# Antibody recognition of a HicA family toxin

The target is an addiction module toxin of the HicA family, from Bacteria candidate phyla.

Target sequence (residues cited without a prefix): MTDDLGWRELINLAGVCWFVIFEGGKHTKVKAKSGKFITTIPRHHKLDRNLVKGIIKQFRLFGCDC

Starting antibody Fv (heavy chain H: and light chain L:, each numbered sequentially): VH: QVQLVQSGAEVKKPGSSVKVSCKASGGSIRDVIISWVRQAPGQGLEWMGWIYQLVRKTNYAQKFQGRVIITADESSNTAYMELNSLKSEDTAVYYCAKRANTLGKGDSYGFAHALDIWGQGTMVTVSS VL: DIVLTQTPLSLPVSLGDQASISCRSSQSLLDSFGGNNLHWYLQKPGQSPKLLIYKVSNRYSGVPDRFSGSGSGTDFTLKISRVEAEDLGVYFCSQYPESNLFTFGAGTKLELK

Computed backbone of the complex, before any changes:
Amino acid sequence: MTDDLGWRELINLAGVCWFVIFEGGKHTKVKAKSGKFITTIPRHHKLDRNLVKGIIKQFRLFGCDC
Amino acid sequence: QVQLVQSGAEVKKPGSSVKVSCKASGGSIRDVIISWVRQAPGQGLEWMGWIYQLVRKTNYAQKFQGRVIITADESSNTAYMELNSLKSEDTAVYYCAKRANTLGKGDSYGFAHALDIWGQGTMVTVSS
Amino acid sequence: DIVLTQTPLSLPVSLGDQASISCRSSQSLLDSFGGNNLHWYLQKPGQSPKLLIYKVSNRYSGVPDRFSGSGSGTDFTLKISRVEAEDLGVYFCSQYPESNLFTFGAGTKLELK
């Protein structure tokens, strides 16, 4: 599941989990609807596998069924 | 940019099922969120559901829950919408469409949730 | 459930006219960050819908600047400064709330007098 994932795929995942995103240039900030910070996503086509795992873990902690 | 090409028109009898295909090119069906929308003759647009195959997640509009099955096949790069127990009121053009993930120029937050790329539509006629 | 009400349902125009189409939501579309996920589509005869404007006022790629959108909360407007023949068709507003209730307005048919 985490192979060859990048910024675009994680943004789509944040979307289906009803998180809110904020553009920060090189990174996108992800917050819950409550305003609570979740994580940042680097703007790269392909991300390190461990980084992807960490971002998905943060999404799950905030209630994303992913 | 992803492009979506749908299967051809179908004529069905009441009580039967239809399975409409939506083949993606220019990107993987796994990596995009596909919505299905229908339009009865002379009427407006009605959302049916979406799939995000990357996480194997689907959601269906309440009206179609129990009658619609949305799937995706990564090997053929194709999404499918199956509608069961067809009735004459299911006569419509069925569209697949990709959800936009645009951050939007002039908007420093937010996810657009718009449908930016549409298939050409598949006419399904249900008649006795 | 959120209902989007478009007015008028039919808008007869002459080419070169200014046109204005309203979309009213039964509930505020304003999120906690001040944004609104209200979009506009154009469906020309015999074609699939095409995204025109997203998030109230942002023109999609290739959309001419004669199209503009405005509004907030419950009241939204699409304006066409000078109608051209290629603008004729049915305009839909839409929104997507959490809980999978994508909704569309009933449409406004822009047609020649």

Every structure and binding outcome here is a computational prediction, not a measurement.

## The helix and the strand beside it

If H:R30Y, H:D31E and L:Y96K go ahead, the starting design is predicted to remain by far the better binder, and so stays the current lead. Originally H:Arg30 has no regular partner, H:Asp31 lies against the like-charged Glu9, and L:Tyr96 rests on Trp18. The mutant cannot be placed reliably. Glutamate keeps the unfavorable charge and lysine removes an aromatic partner, but neither can be singled out.

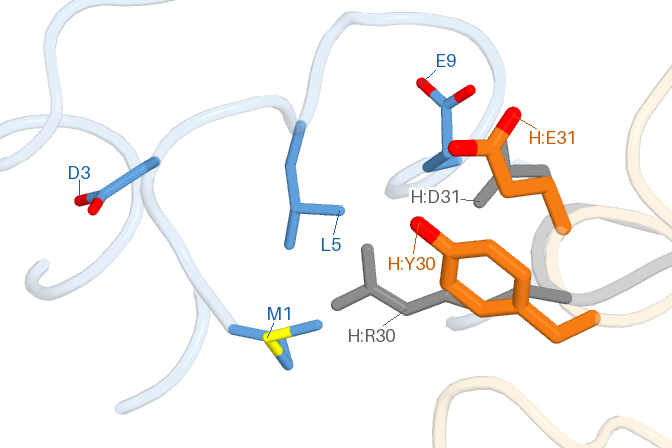
H:D31E and H:R30Y near Met1, Leu5 and Glu9, with old side chains gray, new ones orange and target residues blue. Dashes in these pictures mark polar contacts in a single prediction; some don't hold up in repeat predictions, and the text doesn't count them.

Here H:L54V and H:R99L are examined. Predicted binding is essentially unaffected, and neither swap is kept. The shorter H:Val54 retains Glu9 but lets go of Leu5, while position H:99 only grazes the helix with either side chain. Small gains and losses elsewhere may cancel.

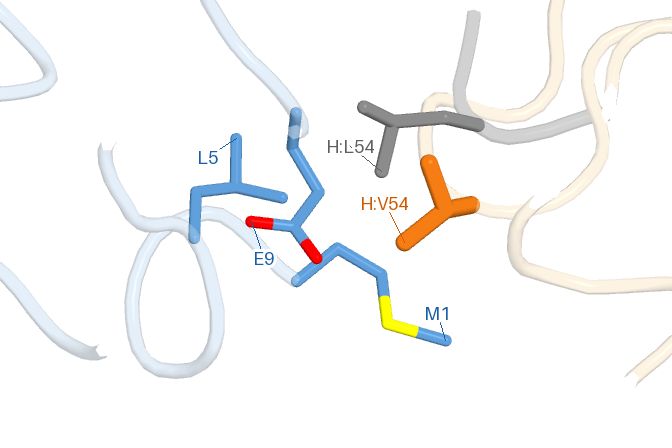
H:L54V with Met1, Leu5 and Glu9.

The combination of H:D31L, H:Y109F and H:G110K is expected to strengthen the complex, and becomes the current lead. H:Leu31 still touches Glu9, now without a repelling charge. H:Phe109 leaves tyrosine's partners, Val20 and Phe22, for Trp7 and Ile21, while H:Lys110 gives up glycine's backbone hydrogen bond to Ile21. Charge relief and the ring's new hydrophobic seat plausibly outweigh that loss.

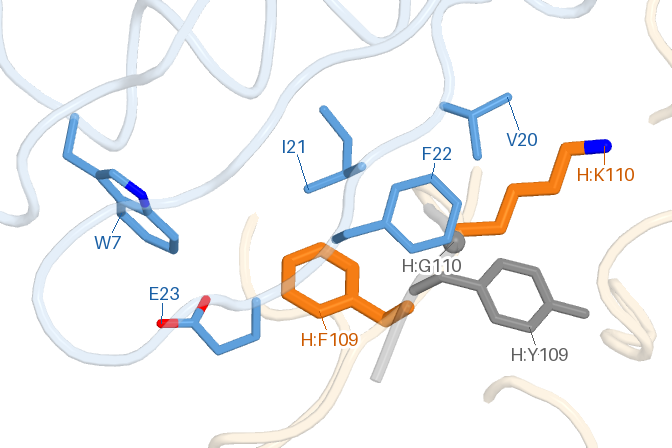
H:Y109F and H:G110K with Trp7, Val20, Ile21, Phe22 and Glu23.

In the H:H113R, L:P97D mutant, the modelled bond with the target is stronger than in the current lead, so both swaps are carried forward. Like histidine, H:Arg113 lies against Gly15 and Trp18, but it adds a hydrogen bond to the Gly15 backbone. Carbonyls near the end of a helix are good acceptors for arginine. Position L:97 only brushes Trp18 before and after, making arginine the likelier contributor.

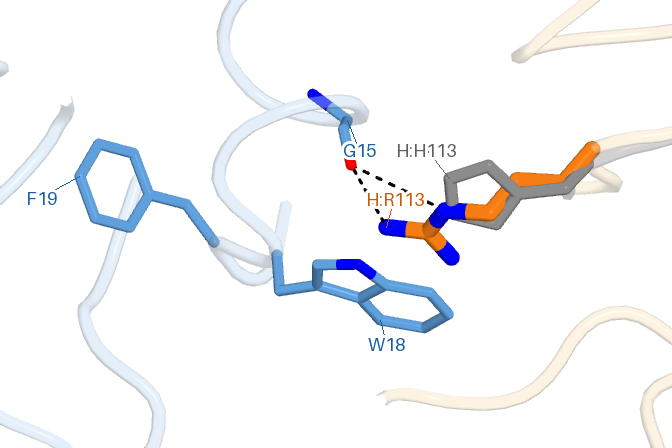
H:H113R with Gly15, Trp18 and Phe19.

## The central face, from Trp7 to Ile21

Once H:N101H, H:F109Y and L:N100I are adopted, the antibody is predicted to bind more loosely, and the lead stands. H:His101 touches Arg8 in place of asparagine's hydrogen bond to the Asn12 backbone. H:Tyr109 only skims Ile21, where phenylalanine engaged Trp7, Ile21 and Glu23. L:Ile100 has no polar side chain to continue the hydrogen bond with Trp18. Any of these losses could matter.

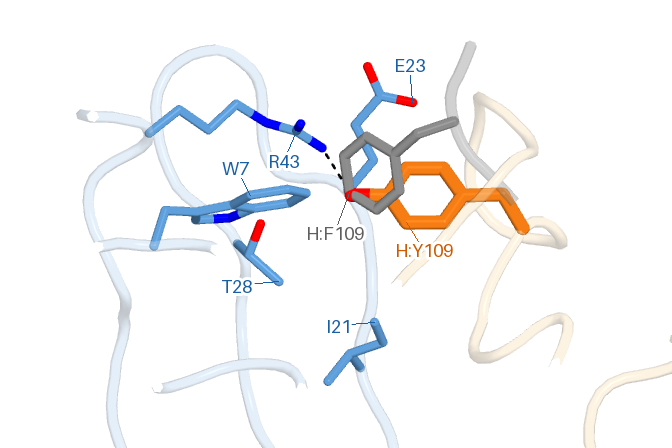
H:F109Y with Trp7, Ile21 and Glu23, the old binder laid onto the new pose.

If H:Y52W and L:F33Y go ahead, the current lead is expected to be much the better binder, so both are dropped. H:Trp52 keeps tyrosine's contacts with Asn12, Leu13 and Val16 but loses the hydrogen bond to the Glu9 backbone. L:Tyr33 extends beyond Val20 to Trp18, Phe19 and Lys33, and bonds to the Trp18 backbone. Broader contact thus brings no rescue, and the missing H:Tyr52 hydroxyl is a plausible cause.

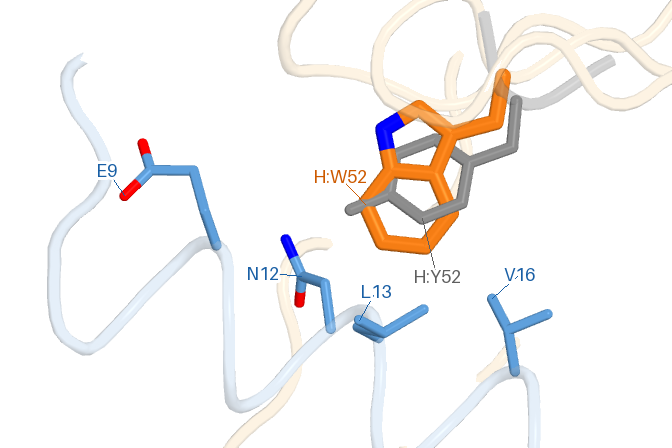
H:Y52W with Glu9, Asn12, Leu13 and Val16.

Here H:R30K, H:W50M and H:R113Y are examined. Predicted binding is diminished, and the lead is retained. H:Lys30 loses the hydrogen bond that arginine makes to the Met1 backbone in the lead. H:Met50 hardly reaches Val16, which tryptophan's broad ring covered. H:Tyr113 stays beside Gly15 but forfeits both the hydrogen bond there and the contact with Trp18.

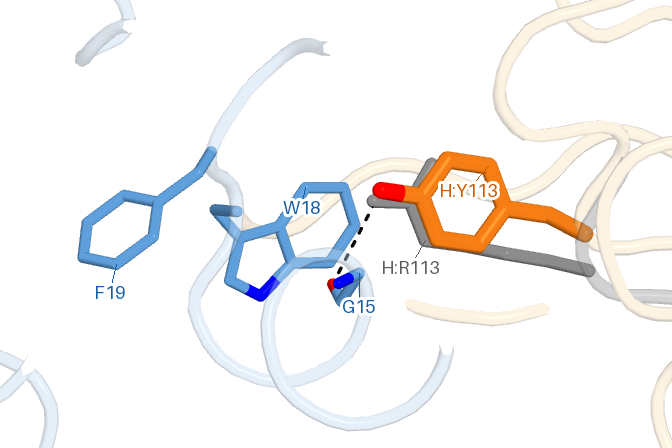
H:R113Y with Gly15, Trp18 and Phe19.

Together, H:L54G and H:R113H are expected to weaken the complex, and neither is kept. Lacking a side chain, H:Gly54 all but loses leucine's contacts with Met1 and Leu5, and may loosen its loop. H:His113 still meets Gly15 and Trp18 but makes no backbone hydrogen bond. This again suggests that arginine's reach matters, although the swaps are not separated.

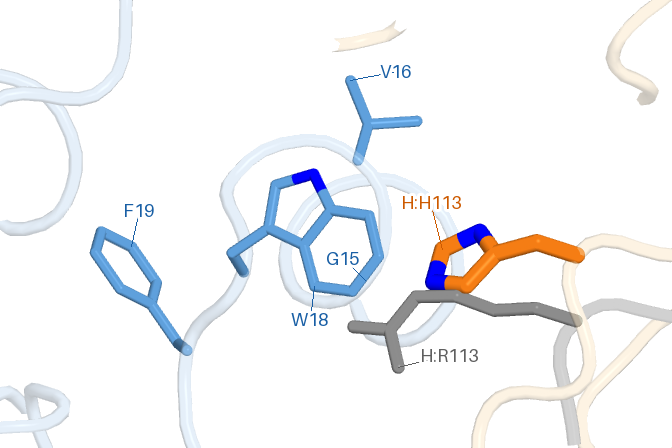
H:R113H with Gly15, Val16, Trp18 and Phe19.

In the H:L54F, H:F111Y, L:N100R mutant, the computed bond with the target is far weaker than in the current lead, which remains in place. H:Phe54 adds Ile56 to leucine's contacts. H:Tyr111 keeps Ile21 but loses Gly15, perhaps because a hydroxyl fits poorly between helix and strand. L:Arg100 leans on Trp18 without asparagine's hydrogen bond. These changes do not clearly account for so large a drop.

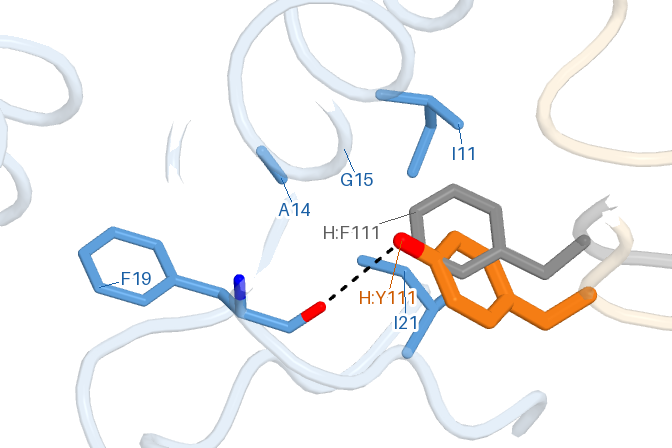
H:F111Y with Ile11, Ala14, Gly15, Phe19 and Ile21.

Once H:T102G and H:F109I are adopted, the antibody is modelled to bind more loosely, so they go no further. Glycine surrenders threonine's hydrogen bond to Arg8 and its contact with Ile11. H:Ile109 keeps Trp7 but loses Ile21 and Glu23, suggesting that a branched chain cannot span this patch as a flat ring does.

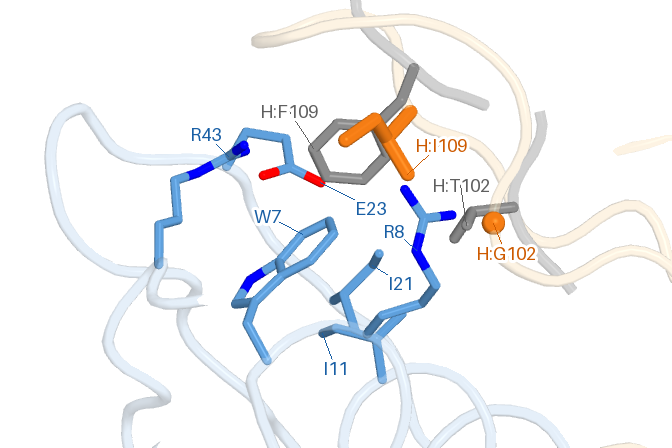
H:F109I and H:T102G with Trp7, Arg8, Ile11, Ile21 and Glu23.

## The light chain at Trp18 and Lys33

If L:Y96H and L:E98T go ahead, the current lead is predicted to be the better binder by a wide margin, and it is kept. Both new side chains still touch Trp18, but threonine is short and neutral, and glutamate's salt bridge to Lys33 disappears. Histidine also offers a smaller, more polar ring than tyrosine. Either could underlie the decline.

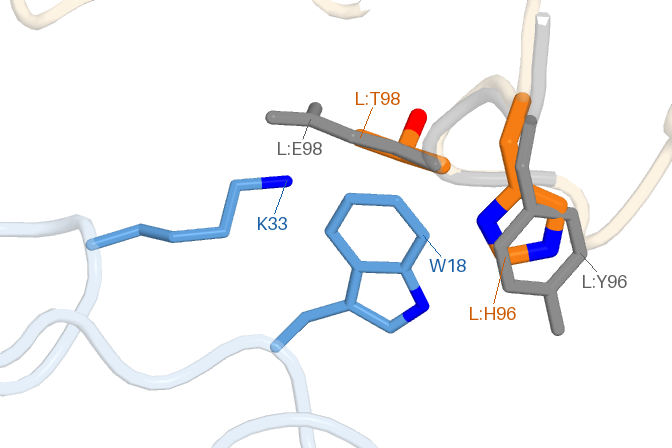
L:E98T and L:Y96H with Trp18 and Lys33.

Here L:Y96N and L:D97E are examined. Predicted binding is sharply diminished, and both are discarded. L:Asn96 loses tyrosine's contact with Trp18, L:Glu97 loses aspartate's marginal one, and the antibody shifts on the target. Lysine, histidine and asparagine at L:96 all accompany large losses, which points to tyrosine as an anchor, though it is never swapped alone.

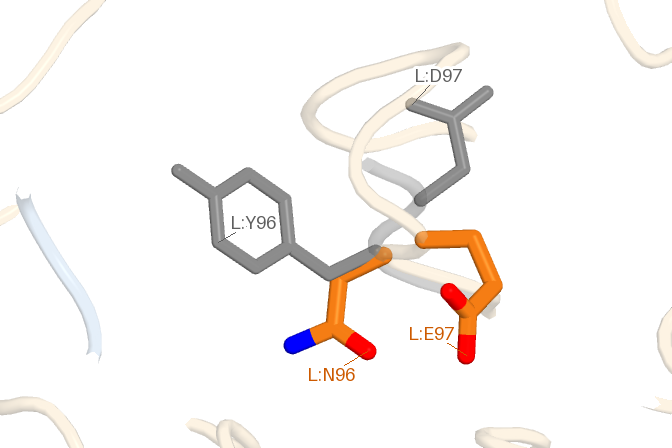
L:Y96N and L:D97E, with the old binder laid onto the new pose and no target residue near enough to draw.

## The heavy chain around Arg8 and Glu9

The pair H:L31S and H:L54A is expected to strengthen the complex, and this mutant becomes the current lead. Where leucine merely touched Glu9, H:Ser31 hydrogen-bonds to it, and its backbone bonds to Asn12. A neutral hydroxyl is a natural partner for a carboxylate. H:Ala54 trades Met1 and Leu5 for Glu9, while H:Lys57 gains a hydrogen bond to the Asp65 backbone. The smaller residues may let these loops settle around Glu9, but size alone is no rule, given the results with valine and glycine at H:54.

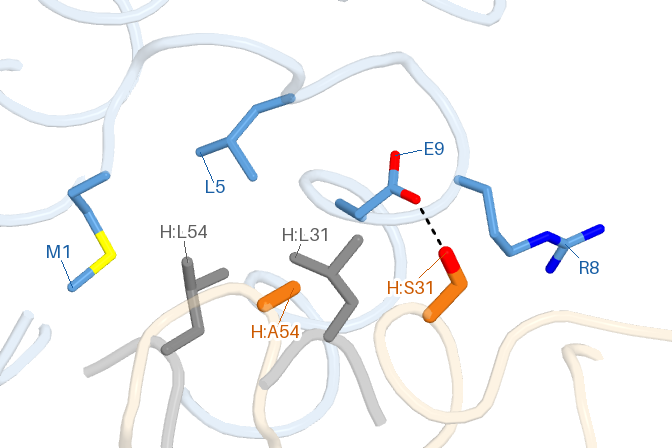
H:L31S and H:L54A with Met1, Leu5, Arg8 and Glu9.

In the H:Q53R, H:T102Y mutant, the predicted bond with the target is about as strong as in the current lead, and the swaps are not retained. H:Arg53 just brushes Met1, where glutamine had no lasting partner. Threonine at H:102 is only lightly engaged in this lead, whereas tyrosine meets Trp7, Ile11 and Ile21 and hydrogen-bonds to Glu23 and, through its backbone, to Arg8. The contacts do not explain why this brings no benefit.

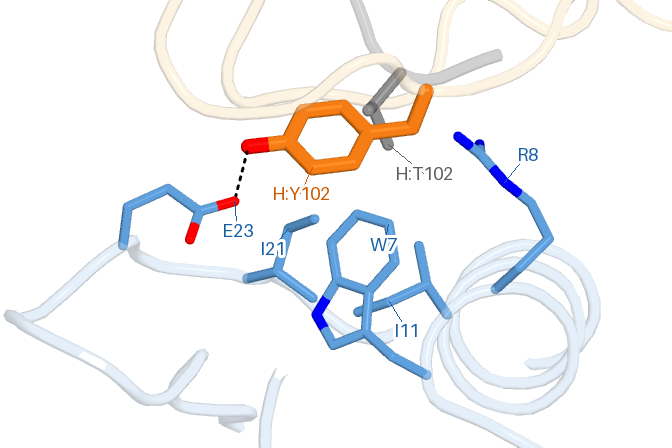
H:T102Y with Trp7, Arg8, Ile11, Ile21 and Glu23.

Once H:Y52R and H:D107L are adopted, the antibody is predicted to bind far more loosely, and the lead is unchanged. In the lead, H:Tyr52 lies across Glu9, Asn12 and Leu13 and bonds to the Glu9 backbone, while H:Asp107 pairs backbone to backbone with Glu23. The mutant has no dependable placement. Since tryptophan at H:52 also accompanies a large loss, tyrosine's ring and hydroxyl probably matter together, though altering H:107 could also disturb its loop.

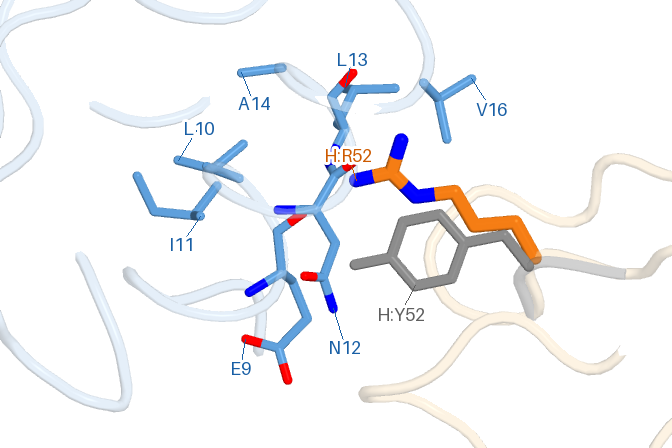
H:Y52R with Glu9, Asn12, Leu13 and Val16, the mutant laid onto the earlier design's pose.

## What the target asks of a binder

The best design overall carries H:D31S, H:L54A, H:Y109F, H:G110K, H:H113R and L:P97D relative to the start. It is predicted to bind far better, with a confidently modelled interface.

Final sequence: VH: QVQLVQSGAEVKKPGSSVKVSCKASGGSIRSVIISWVRQAPGQGLEWMGWIYQAVRKTNYAQKFQGRVIITADESSNTAYMELNSLKSEDTAVYYCAKRANTLGKGDSFKFARALDIWGQGTMVTVSS VL: DIVLTQTPLSLPVSLGDQASISCRSSQSLLDSFGGNNLHWYLQKPGQSPKLLIYKVSNRYSGVPDRFSGSGSGTDFTLKISRVEAEDLGVYFCSQYDESNLFTFGAGTKLELK

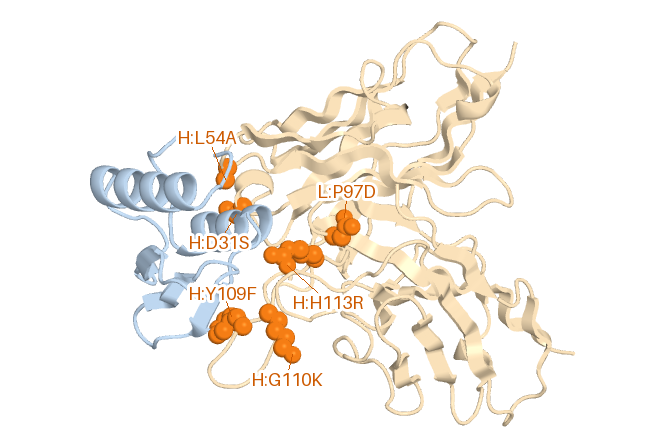
The whole final complex, with the target pale blue, the binder pale orange and side chains that differ from the start as orange spheres.

Because swaps always come in groups, preferences at single positions are inferences. Along the helix, the predictions favor a small neutral donor at H:31 facing Glu9, with alanine nearby at H:54. They favor tyrosine at H:52 for the Glu9 backbone and Leu13, tryptophan at H:50 over Val16, and arginine at H:113 to reach the Gly15 backbone. Toward the strand, they favor phenylalanines at H:109 and H:111 around Ile21, with the H:107 backbone paired to Glu23. On the light chain, they favor L:Tyr96 against Trp18, L:Asn100 hydrogen-bonded to it, and L:Glu98 opposite Lys33.

The predictions argue against an acid beside Glu9, hydroxyls on the H:109 and H:111 rings, removal of the Lys33 salt bridge and, above all, replacement of H:Tyr52 or L:Tyr96. Extra contact alone does not reliably improve predicted binding to this target.